# Mutating a nanobody against toxin RelE

Target, toxin RelE from Saprospirales: MSTFTVEEITGLPPSPVEPFYKLIVDGKCHFDEFWEKMEKSGNQKKMLDKIQTIISLKSQGTRLPSSQFQELKNRGKDDPYPDYEIRAKQLRLYLFDDSDSGKIIVLGEVKKGWKTQSKSIKKMRELKLAYFKQR

Starting nanobody, numbered sequentially along the chain: QVQLQESGGGLVQPGGSLRLSCAASGSILSSYNVGWYRQAPGKQREQVATIFKDGILNYADSVKGRFTISRDNAKNTVYLQMNSLKPEDTAVYYCNARLVRGLVPIDNSWGQGTQVTVSS

Backbone model:
Amino acid sequence: MSTFTVEEITGLPPSPVEPFYKLIVDGKCHFDEFWEKMEKSGNQKKMLDKIQTIISLKSQGTRLPSSQFQELKNRGKDDPYPDYEIRAKQLRLYLFDDSDSGKIIVLGEVKKGWKTQSKSIKKMRELKLAYFKQR
Amino acid sequence: QVQLQESGGGLVQPGGSLRLSCAASGSILSSYNVGWYRQAPGKQREQVATIFKDGILNYADSVKGRFTISRDNAKNTVYLQMNSLKPEDTAVYYCNARLVRGLVPIDNSWGQGTQVTVSS
């Protein structure tokens, strides 16, 4: 049985309309590992800056175009928890709503095709459902 | 840590204009995300406008089309041009500058504020 916690993302503008968190699974943060991997690659700085701006805008209540922030489709019938993607060129972040917390970022990836993206969305949804089961 | 000084507030009639300035020292603002915030008596501080280091602009719905945020890197100053002012715009306006690495703040500085009063 996995242990889930959340950690607030503190580098966002003050007085947020909606706070953002990152998911910690058994003491490990998939989002942090993704971010560090992208920083180390050395060619993703502009896209990481874009993701920072998108998260900042969303935290301030800004409506964003679907090219940047989009609710994901095709949740199972027994999945009442909305989930989303943040898009910056080939980078994707996957996250979900928690009405008691705000938006919780689960993981990120470099999109290589829709089949790989489907696996990442499935993993995010599995972690999302396990998170809510533990709550 | 950057030091911020707001100026340009004052008393103005409805429909009037003011330009606020946020002058910085100690660091170069072009690396910062810079925002204007306002707080009216008895209310929470709210975002008015932000200019991100990548040049993206963001405005609160209540000020869109009336206010314009801009940056002058040579003067190390961020401006808020406020047009078509309404009594509801009466507040103390604060400048905030945030230098972040990744999603972690390494500088988060506020000015002391400048009063804007729109008399009815």

All structures and effects on binding are computed, so they are plausible estimates rather than measurements.

## 1. Ser31→Arg

Ser31, in the binder's CDR1, had no steady contact with the target. With arginine there, predicted affinity increased, and this design became the baseline. Arg31 made no steady contact either, so the contacts did not explain the gain.

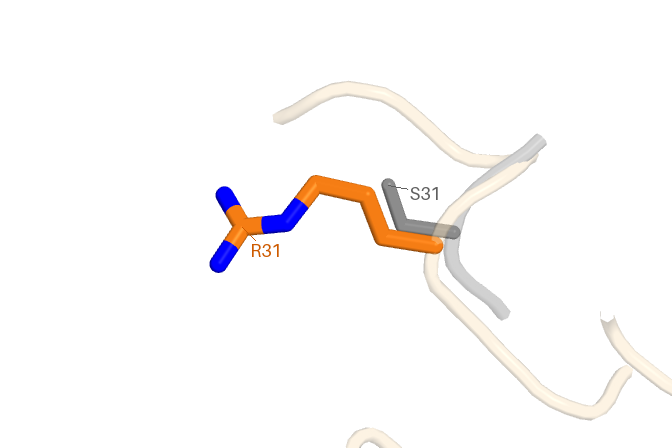
Ser31→Arg, with the old side chain gray and the new one orange; target residues, blue in close-ups, are too distant to appear here. Here and below, any dashes link polar atoms that lie close in one sampled model; the discussion ignores those that don't recur across predictions.

## 2. Lys53→Leu

Lys53 in CDR2 formed a salt bridge with target Asp49 and lay near the like charge of target Lys45. The modelled interaction got weaker with leucine, so lysine stayed.

Leu53 only grazed target Asp49 and Gln52. Binder Gln47 and Thr50 also lost contact with target Gln60, as did binder Leu103 with target Trp35. Giving up the salt bridge probably cost more than relieving the repulsion returned.

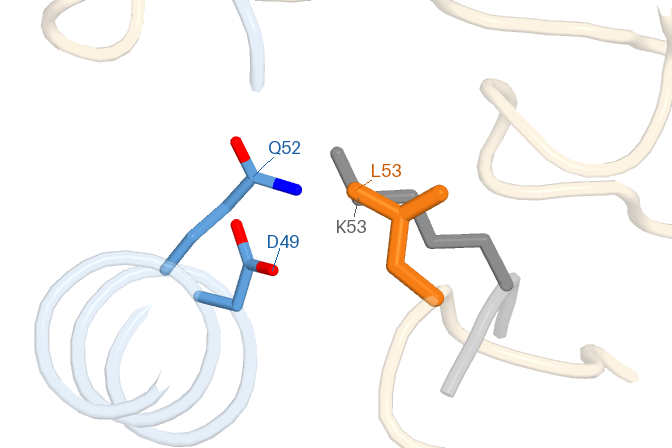
Lys53→Leu beside target Asp49 and Gln52.

## 3. Ile56→Thr, Arg98→Gln and Asp107→Glu

Ile56 in CDR2 rested against target Thr53. In CDR3, Arg98 hydrogen-bonded to the backbone of target Thr10 and Leu12 and lay against Leu12 and Pro14, while binder Asp107 had no steady partner. Predicted affinity decreased sharply, and the baseline was kept.

The pose shifted. Thr56 still touched target Thr53 and hydrogen-bonded to target Lys50, which also gained a salt bridge with binder Asp54. However, Gln98 only brushed the target loop, Glu107 made no steady contact, and binder Gln47, Thr50 and Asn58 all let go of target Gln60. These losses may have outweighed the gains, though no single mutation could be blamed.

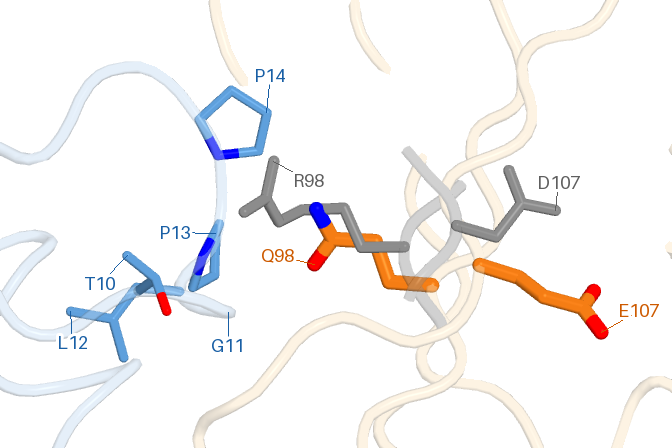
Arg98→Gln and Asp107→Glu, with the target loop from Thr10 to Pro14.

## 4. Lys53→Arg

This mutation kept the positive charge of binder Lys53, which paired with target Asp49 near target Lys45. The design was far inferior by the score and was dropped.

Arg53 retained both the salt bridge and the nearby repulsion. Binder Asn33 gained a hydrogen bond to target Gln52, but binder Thr50 and Asn58 lost theirs to target Gln60. Charge alone therefore seemed insufficient here: the bulkier guanidinium group may have changed how CDR2 sat on the target helix.

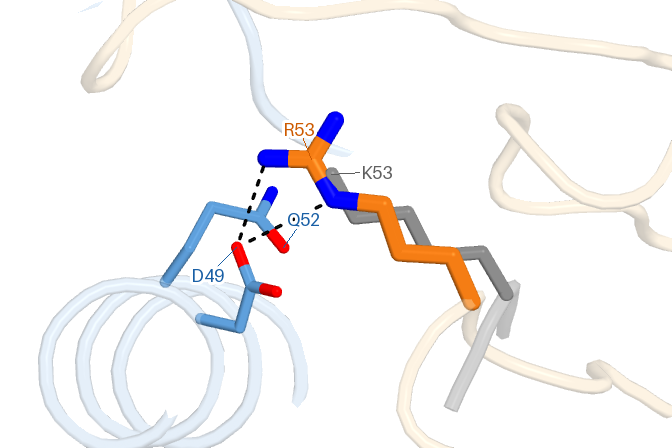
Lys53→Arg next to target Asp49 and Gln52.

## 5. Arg98→Gln

Binder Arg98, which bonded to the backbone of target Thr10 and Leu12 and leaned on Leu12 and Pro14, was now mutated alone. Predicted affinity was essentially unchanged, and the baseline kept arginine.

Gln98 held only the hydrogen bond to the target's Leu12 backbone. A neutral donor apparently served about as well as the longer, charged one. This also suggested that the large loss in design 3 involved its other mutations.

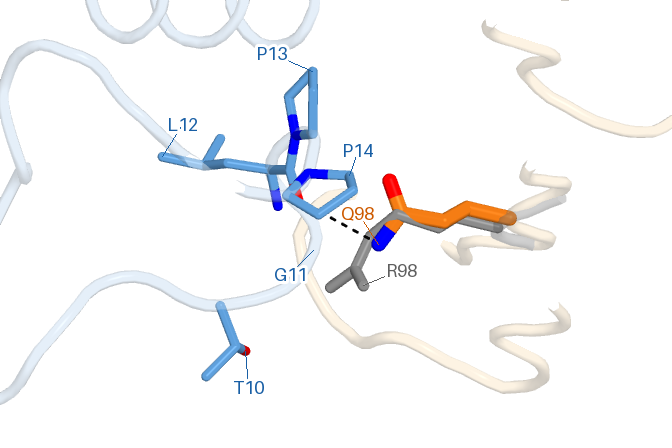
Arg98→Gln against target residues Thr10 to Pro14.

## 6. Ile56→Phe, Arg98→Tyr and Leu103→Ile

Binder Ile56 touched target Thr53, and binder Arg98 held the target loop at Thr10, Leu12 and Pro14. Leu103 in CDR3 sat in a largely hydrophobic pocket of target Ile9, Phe31, Trp35 and Gln52, its backbone bonded to that of target Gly11. The predicted effect was strongly negative, and none of the mutations was kept.

Phe56 lay against target Leu57 instead, and Tyr98 hardly reached the loop. Ile103 retained only target Phe31 and Trp35, while binder Thr50 and Asn58 lost their bonds to target Gln60. Isoleucine's branching next to the backbone may have suited the pocket poorly, but its effect could not be separated from those of the new aromatic rings.

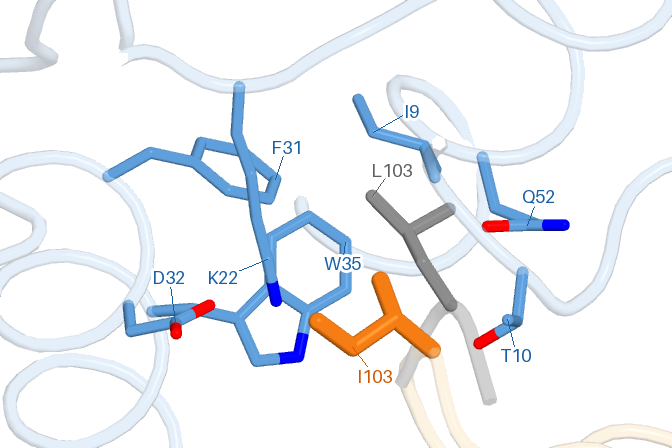
Leu103→Ile among target residues including Ile9, Phe31, Trp35 and Gln52.

## 7. Arg98→Gln, Gly102→Ala and Pro105→Leu

All three positions lay in CDR3. Arg98 bonded to the backbone of target Thr10 and Leu12, the backbone of Gly102 bonded to target Gln52, and Pro105 rested on target Thr10 and Gly11. The modelled interaction got much stronger, and these mutations joined Arg31 in the new baseline.

Gln98 bonded to the target's Leu12 backbone and touched Pro14. Ala102 kept the bond to target Gln52 and added contact with target Trp35, which binder Leu103 no longer touched. Leu105 lay against target Thr10 and hydrogen-bonded to it through its own backbone. Binder Gln47 and Thr50 lost their contacts with target Gln60.

Since Arg98→Gln alone had been neutral, the gain probably involved Ala102, Leu105 or the combination. Alanine adds a methyl group and restricts loop flexibility, while replacing proline frees a backbone NH, but neither mutation was tested alone.

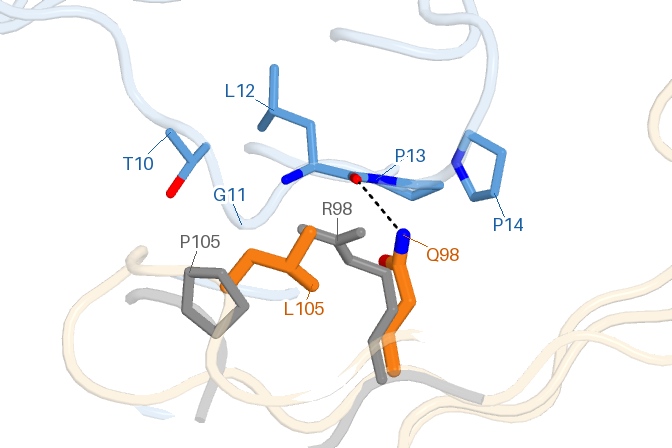
Arg98→Gln and Pro105→Leu along target residues Thr10 to Pro14.

## 8. Gln98→Phe

The baseline's Gln98 bonded to the backbone of target Leu12 and touched target Pro14. Phenylalanine was expected to reduce affinity and was not adopted.

The ring lay along the target loop from Gly11 to Pro14, and binder Gln47 and Leu103 regained contact with target Gln60 and Trp35, respectively. Phenylalanine's side chain cannot donate a hydrogen bond, however, and broader packing seemed a poor substitute for the bond that both arginine and glutamine had supplied.

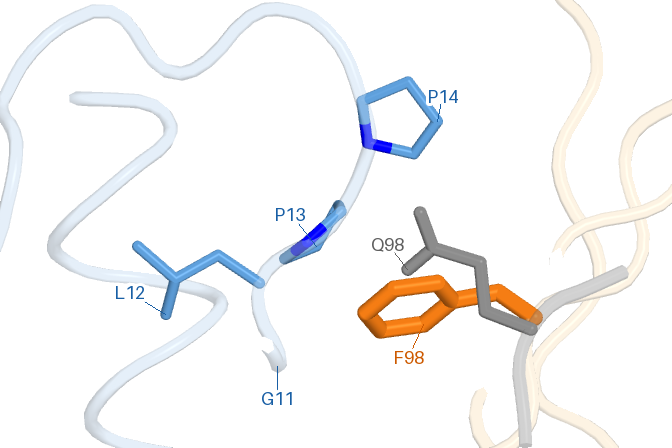
Gln98→Phe beside target Gly11, Leu12, Pro13 and Pro14.

## 9. Asp54→Tyr, Leu103→Thr and Val104→Leu

Asp54 in CDR2 touched and hydrogen-bonded to target Thr53. Binder Leu103 nestled among target Ile9, Phe31, Gln52 and Ile55, with backbone bonds to Gly11 and Gln52, while binder Val104 skimmed target Thr10 and Gly11. A large decrease in predicted affinity left the baseline in place.

Tyr54 switched to target Asp49, and Leu104 only brushed target Thr10. Thr103 kept just Phe31 of the pocket, and its backbone bonded to target Thr10, which binder Leu105 released. Binder Gln98 also lost target Pro14. New contacts with target Ser15 and Gln60 did not compensate. Small, polar threonine plausibly underfilled the pocket, although the other mutations may have contributed.

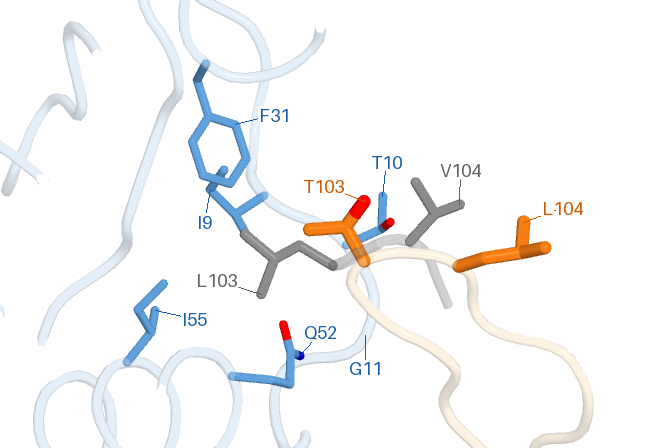
Leu103→Thr and Val104→Leu with target Ile9, Thr10, Gly11, Phe31, Gln52 and Ile55.

## 10. Leu103→Phe

An aromatic ring replaced binder Leu103 in the pocket of target Ile9, Phe31, Gln52 and Ile55. By the score this design was inferior, so leucine remained.

Phe103 kept those neighbors and also reached target Leu12 and Trp35. Its backbone, though, traded the bond with target Gly11 for one with Thr10, and binder Leu105 moved from target Thr10 to Gly11. The larger side chain probably disturbed the alignment of CDR3 with the target loop, a cost that restored contacts at target Gln60 did not offset.

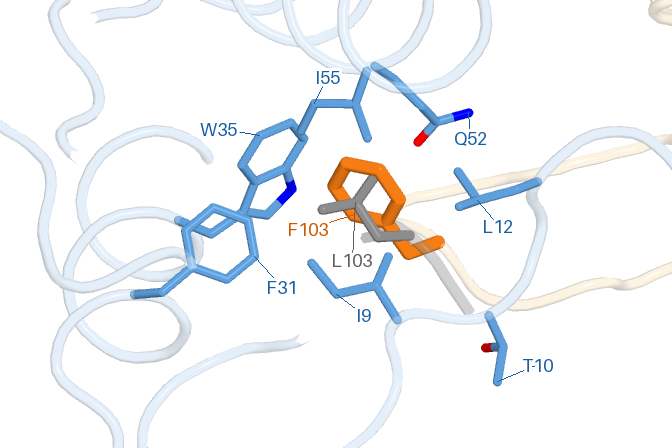
Leu103→Phe among target residues including Ile9, Leu12, Phe31, Trp35 and Ile55.

## 11. Ile56→His, Asn96→Tyr and Gln98→Val

Binder Ile56 leaned on target Thr53. In CDR3, Asn96 and Gln98 both touched target Pro14, and Gln98 bonded to the target's Leu12 backbone. Together the mutations made the modelled interaction much weaker, and they were discarded.

His56 touched target Thr53 and Leu57, and Tyr96 still met target Pro14. Val98 had no steady contact, and binder Asn58 lost its bond to target Gln60. Losing the donor at position 98 may have mattered, as may the added bulk at 96, but this design did not separate the causes.

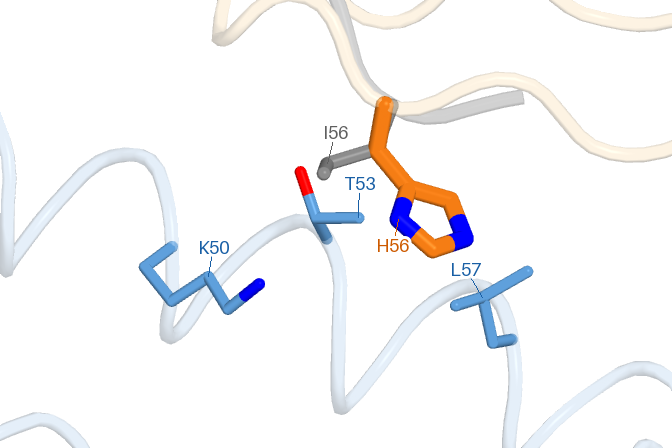
Ile56→His near target Lys50, Thr53 and Leu57.

## 12. Asp54→Met

Binder Asp54 lay against target Thr53 and hydrogen-bonded to it. Methionine had a negative predicted effect and was not carried forward.

Met54 rested on target Asp49 and Lys50 instead, without a hydrogen bond. This polar face of the helix seemed better matched by a short hydrogen-bond acceptor than by a long hydrophobic side chain.

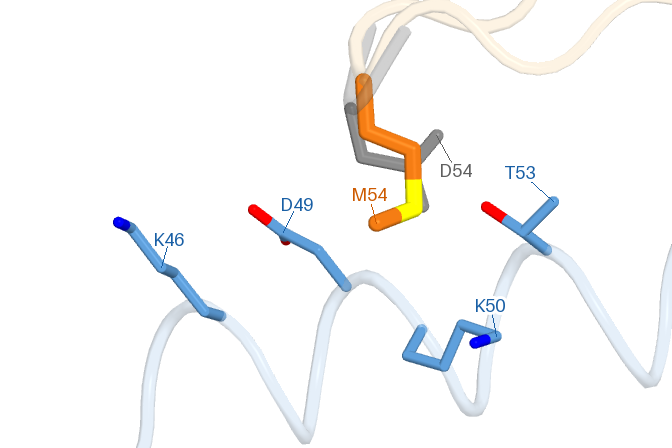
Asp54→Met with target Lys46, Asp49, Lys50 and Thr53.

## 13. Asn96→Lys

Binder Asn96 touched target Pro14, as did the framework residues Tyr37 and Trp110. Lysine was expected to reduce affinity greatly, and the baseline stood.

The variant had no reliably predicted pose, so its contacts could not be read. A long, charged side chain may have been hard to accommodate where the binder closed around the proline.

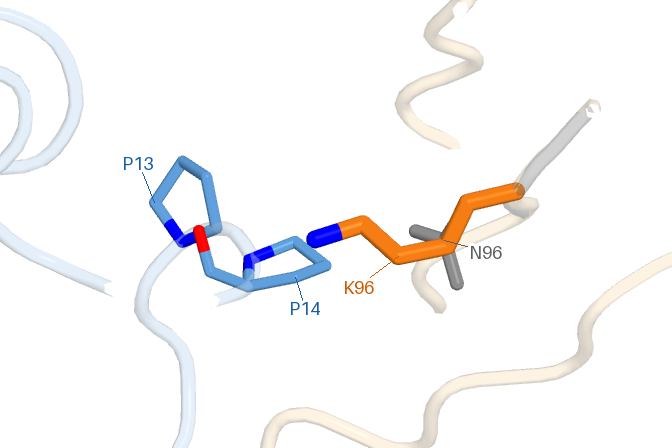
Asn96→Lys laid onto the baseline's pose, beside target Pro13 and Pro14.

## 14. Asp54→Lys, Ile56→Thr and Asn58→Pro

In CDR2, Asp54 and Ile56 both contacted target Thr53, while Asn58 touched target Leu57 and hydrogen-bonded to target Gln60 and Thr62. Predicted affinity fell steeply, and all three original residues stayed.

No dependable pose emerged to explain the result. On chemical grounds, proline would remove the asparagine's hydrogen bonds and could distort the backbone, while lysine would reverse a charge near target Lys50. Each mutation's share remained unknown.

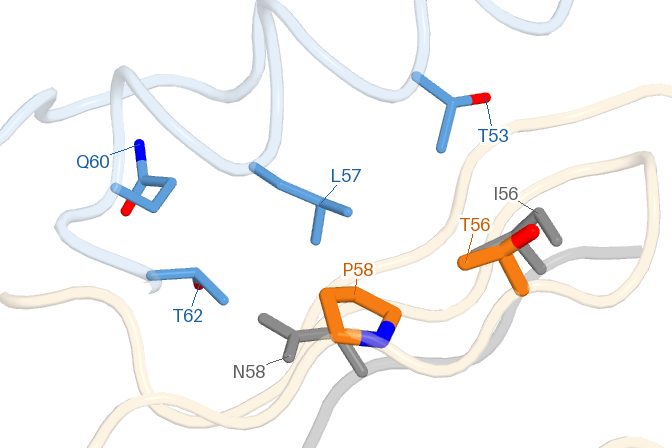
Asn58→Pro and Ile56→Thr with target Thr53, Leu57, Gln60 and Thr62.

## 15. Leu103→Lys

Binder Leu103 contacted target Ile9, Phe31, Gln52 and Ile55 and paired with the backbone of target Gly11. The lysine design was far inferior by the score and was set aside.

Lys103 touched target Phe31 and Trp35 and formed a salt bridge with target Asp32, but came near the like charge of target Lys22. It lost target Ile9, Gln52 and Ile55, and its backbone bonded to Thr10 in place of Gly11. Binder Gln98 and Ala102 also lost their packing against the target. The salt bridge apparently could not repay the loss of leucine's fit.

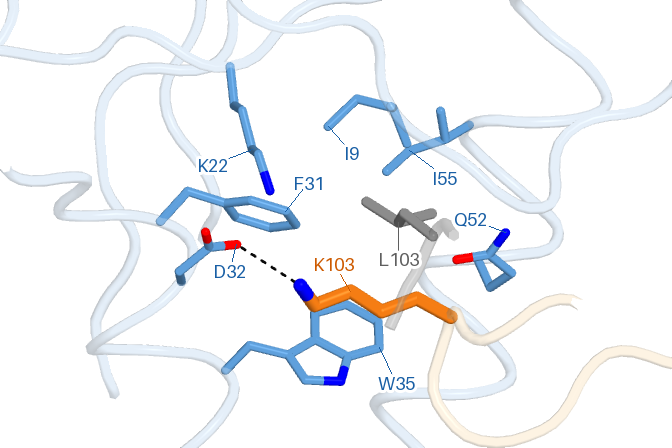
Leu103→Lys among target residues including Lys22, Phe31, Asp32 and Trp35.

## The final design and what the target favors

Design 7 was the best overall. It carried Ser31→Arg, Arg98→Gln, Gly102→Ala and Pro105→Leu, with a confidently predicted interface and a much stronger modelled interaction than the starting nanobody.

Final sequence: QVQLQESGGGLVQPGGSLRLSCAASGSILSRYNVGWYRQAPGKQREQVATIFKDGILNYADSVKGRFTISRDNAKNTVYLQMNSLKPEDTAVYYCNAQLVRALVLIDNSWGQGTQVTVSS

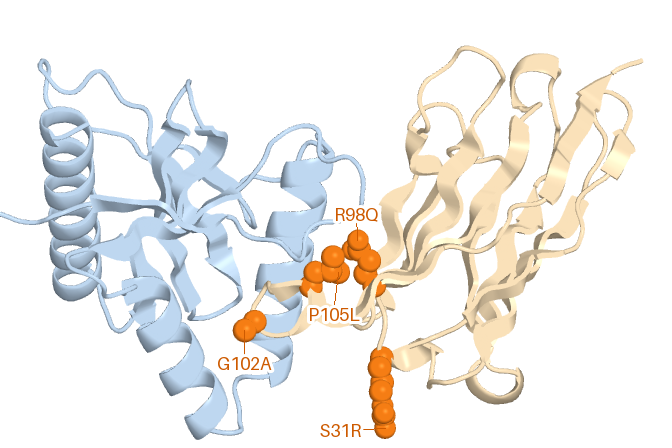
The final complex, with the target pale blue, the binder pale orange and the side chains that differ from the start as orange spheres.

The predictions favored a CDR3 that followed the target's Ile9–Pro14 loop and placed leucine at binder position 103 in the adjoining pocket. Every replacement there lost the backbone bond to target Gly11. Position 98 suited a flexible hydrogen-bond donor, either glutamine or arginine. Ala102 and Leu105 were favored together, alongside Gln98, and compact, neutral Asn96 met target Pro14 with binder Tyr37 and Trp110.

Along the target helix, the favored CDR2 offered Lys53 to target Asp49, Asp54 to target Thr53, and Asn58 to target Gln60 and Thr62, with binder Phe52 and Ile56 supplying hydrophobic contact. Every design that lost the bond between binder Asn58 and target Gln60 fared far worse, whereas the contacts of binder Gln47 and Thr50 appeared dispensable. Arg31 in CDR1 was favored for no visible structural reason.

The predictions argued against lysine at binder positions 96 and 103, phenylalanine at 98 and 103, hydrophobic replacements at 53 and 54, and even arginine at 53. Extra packing or a new salt bridge did not help where it came at the cost of CDR3's hydrogen bonds to the target backbone.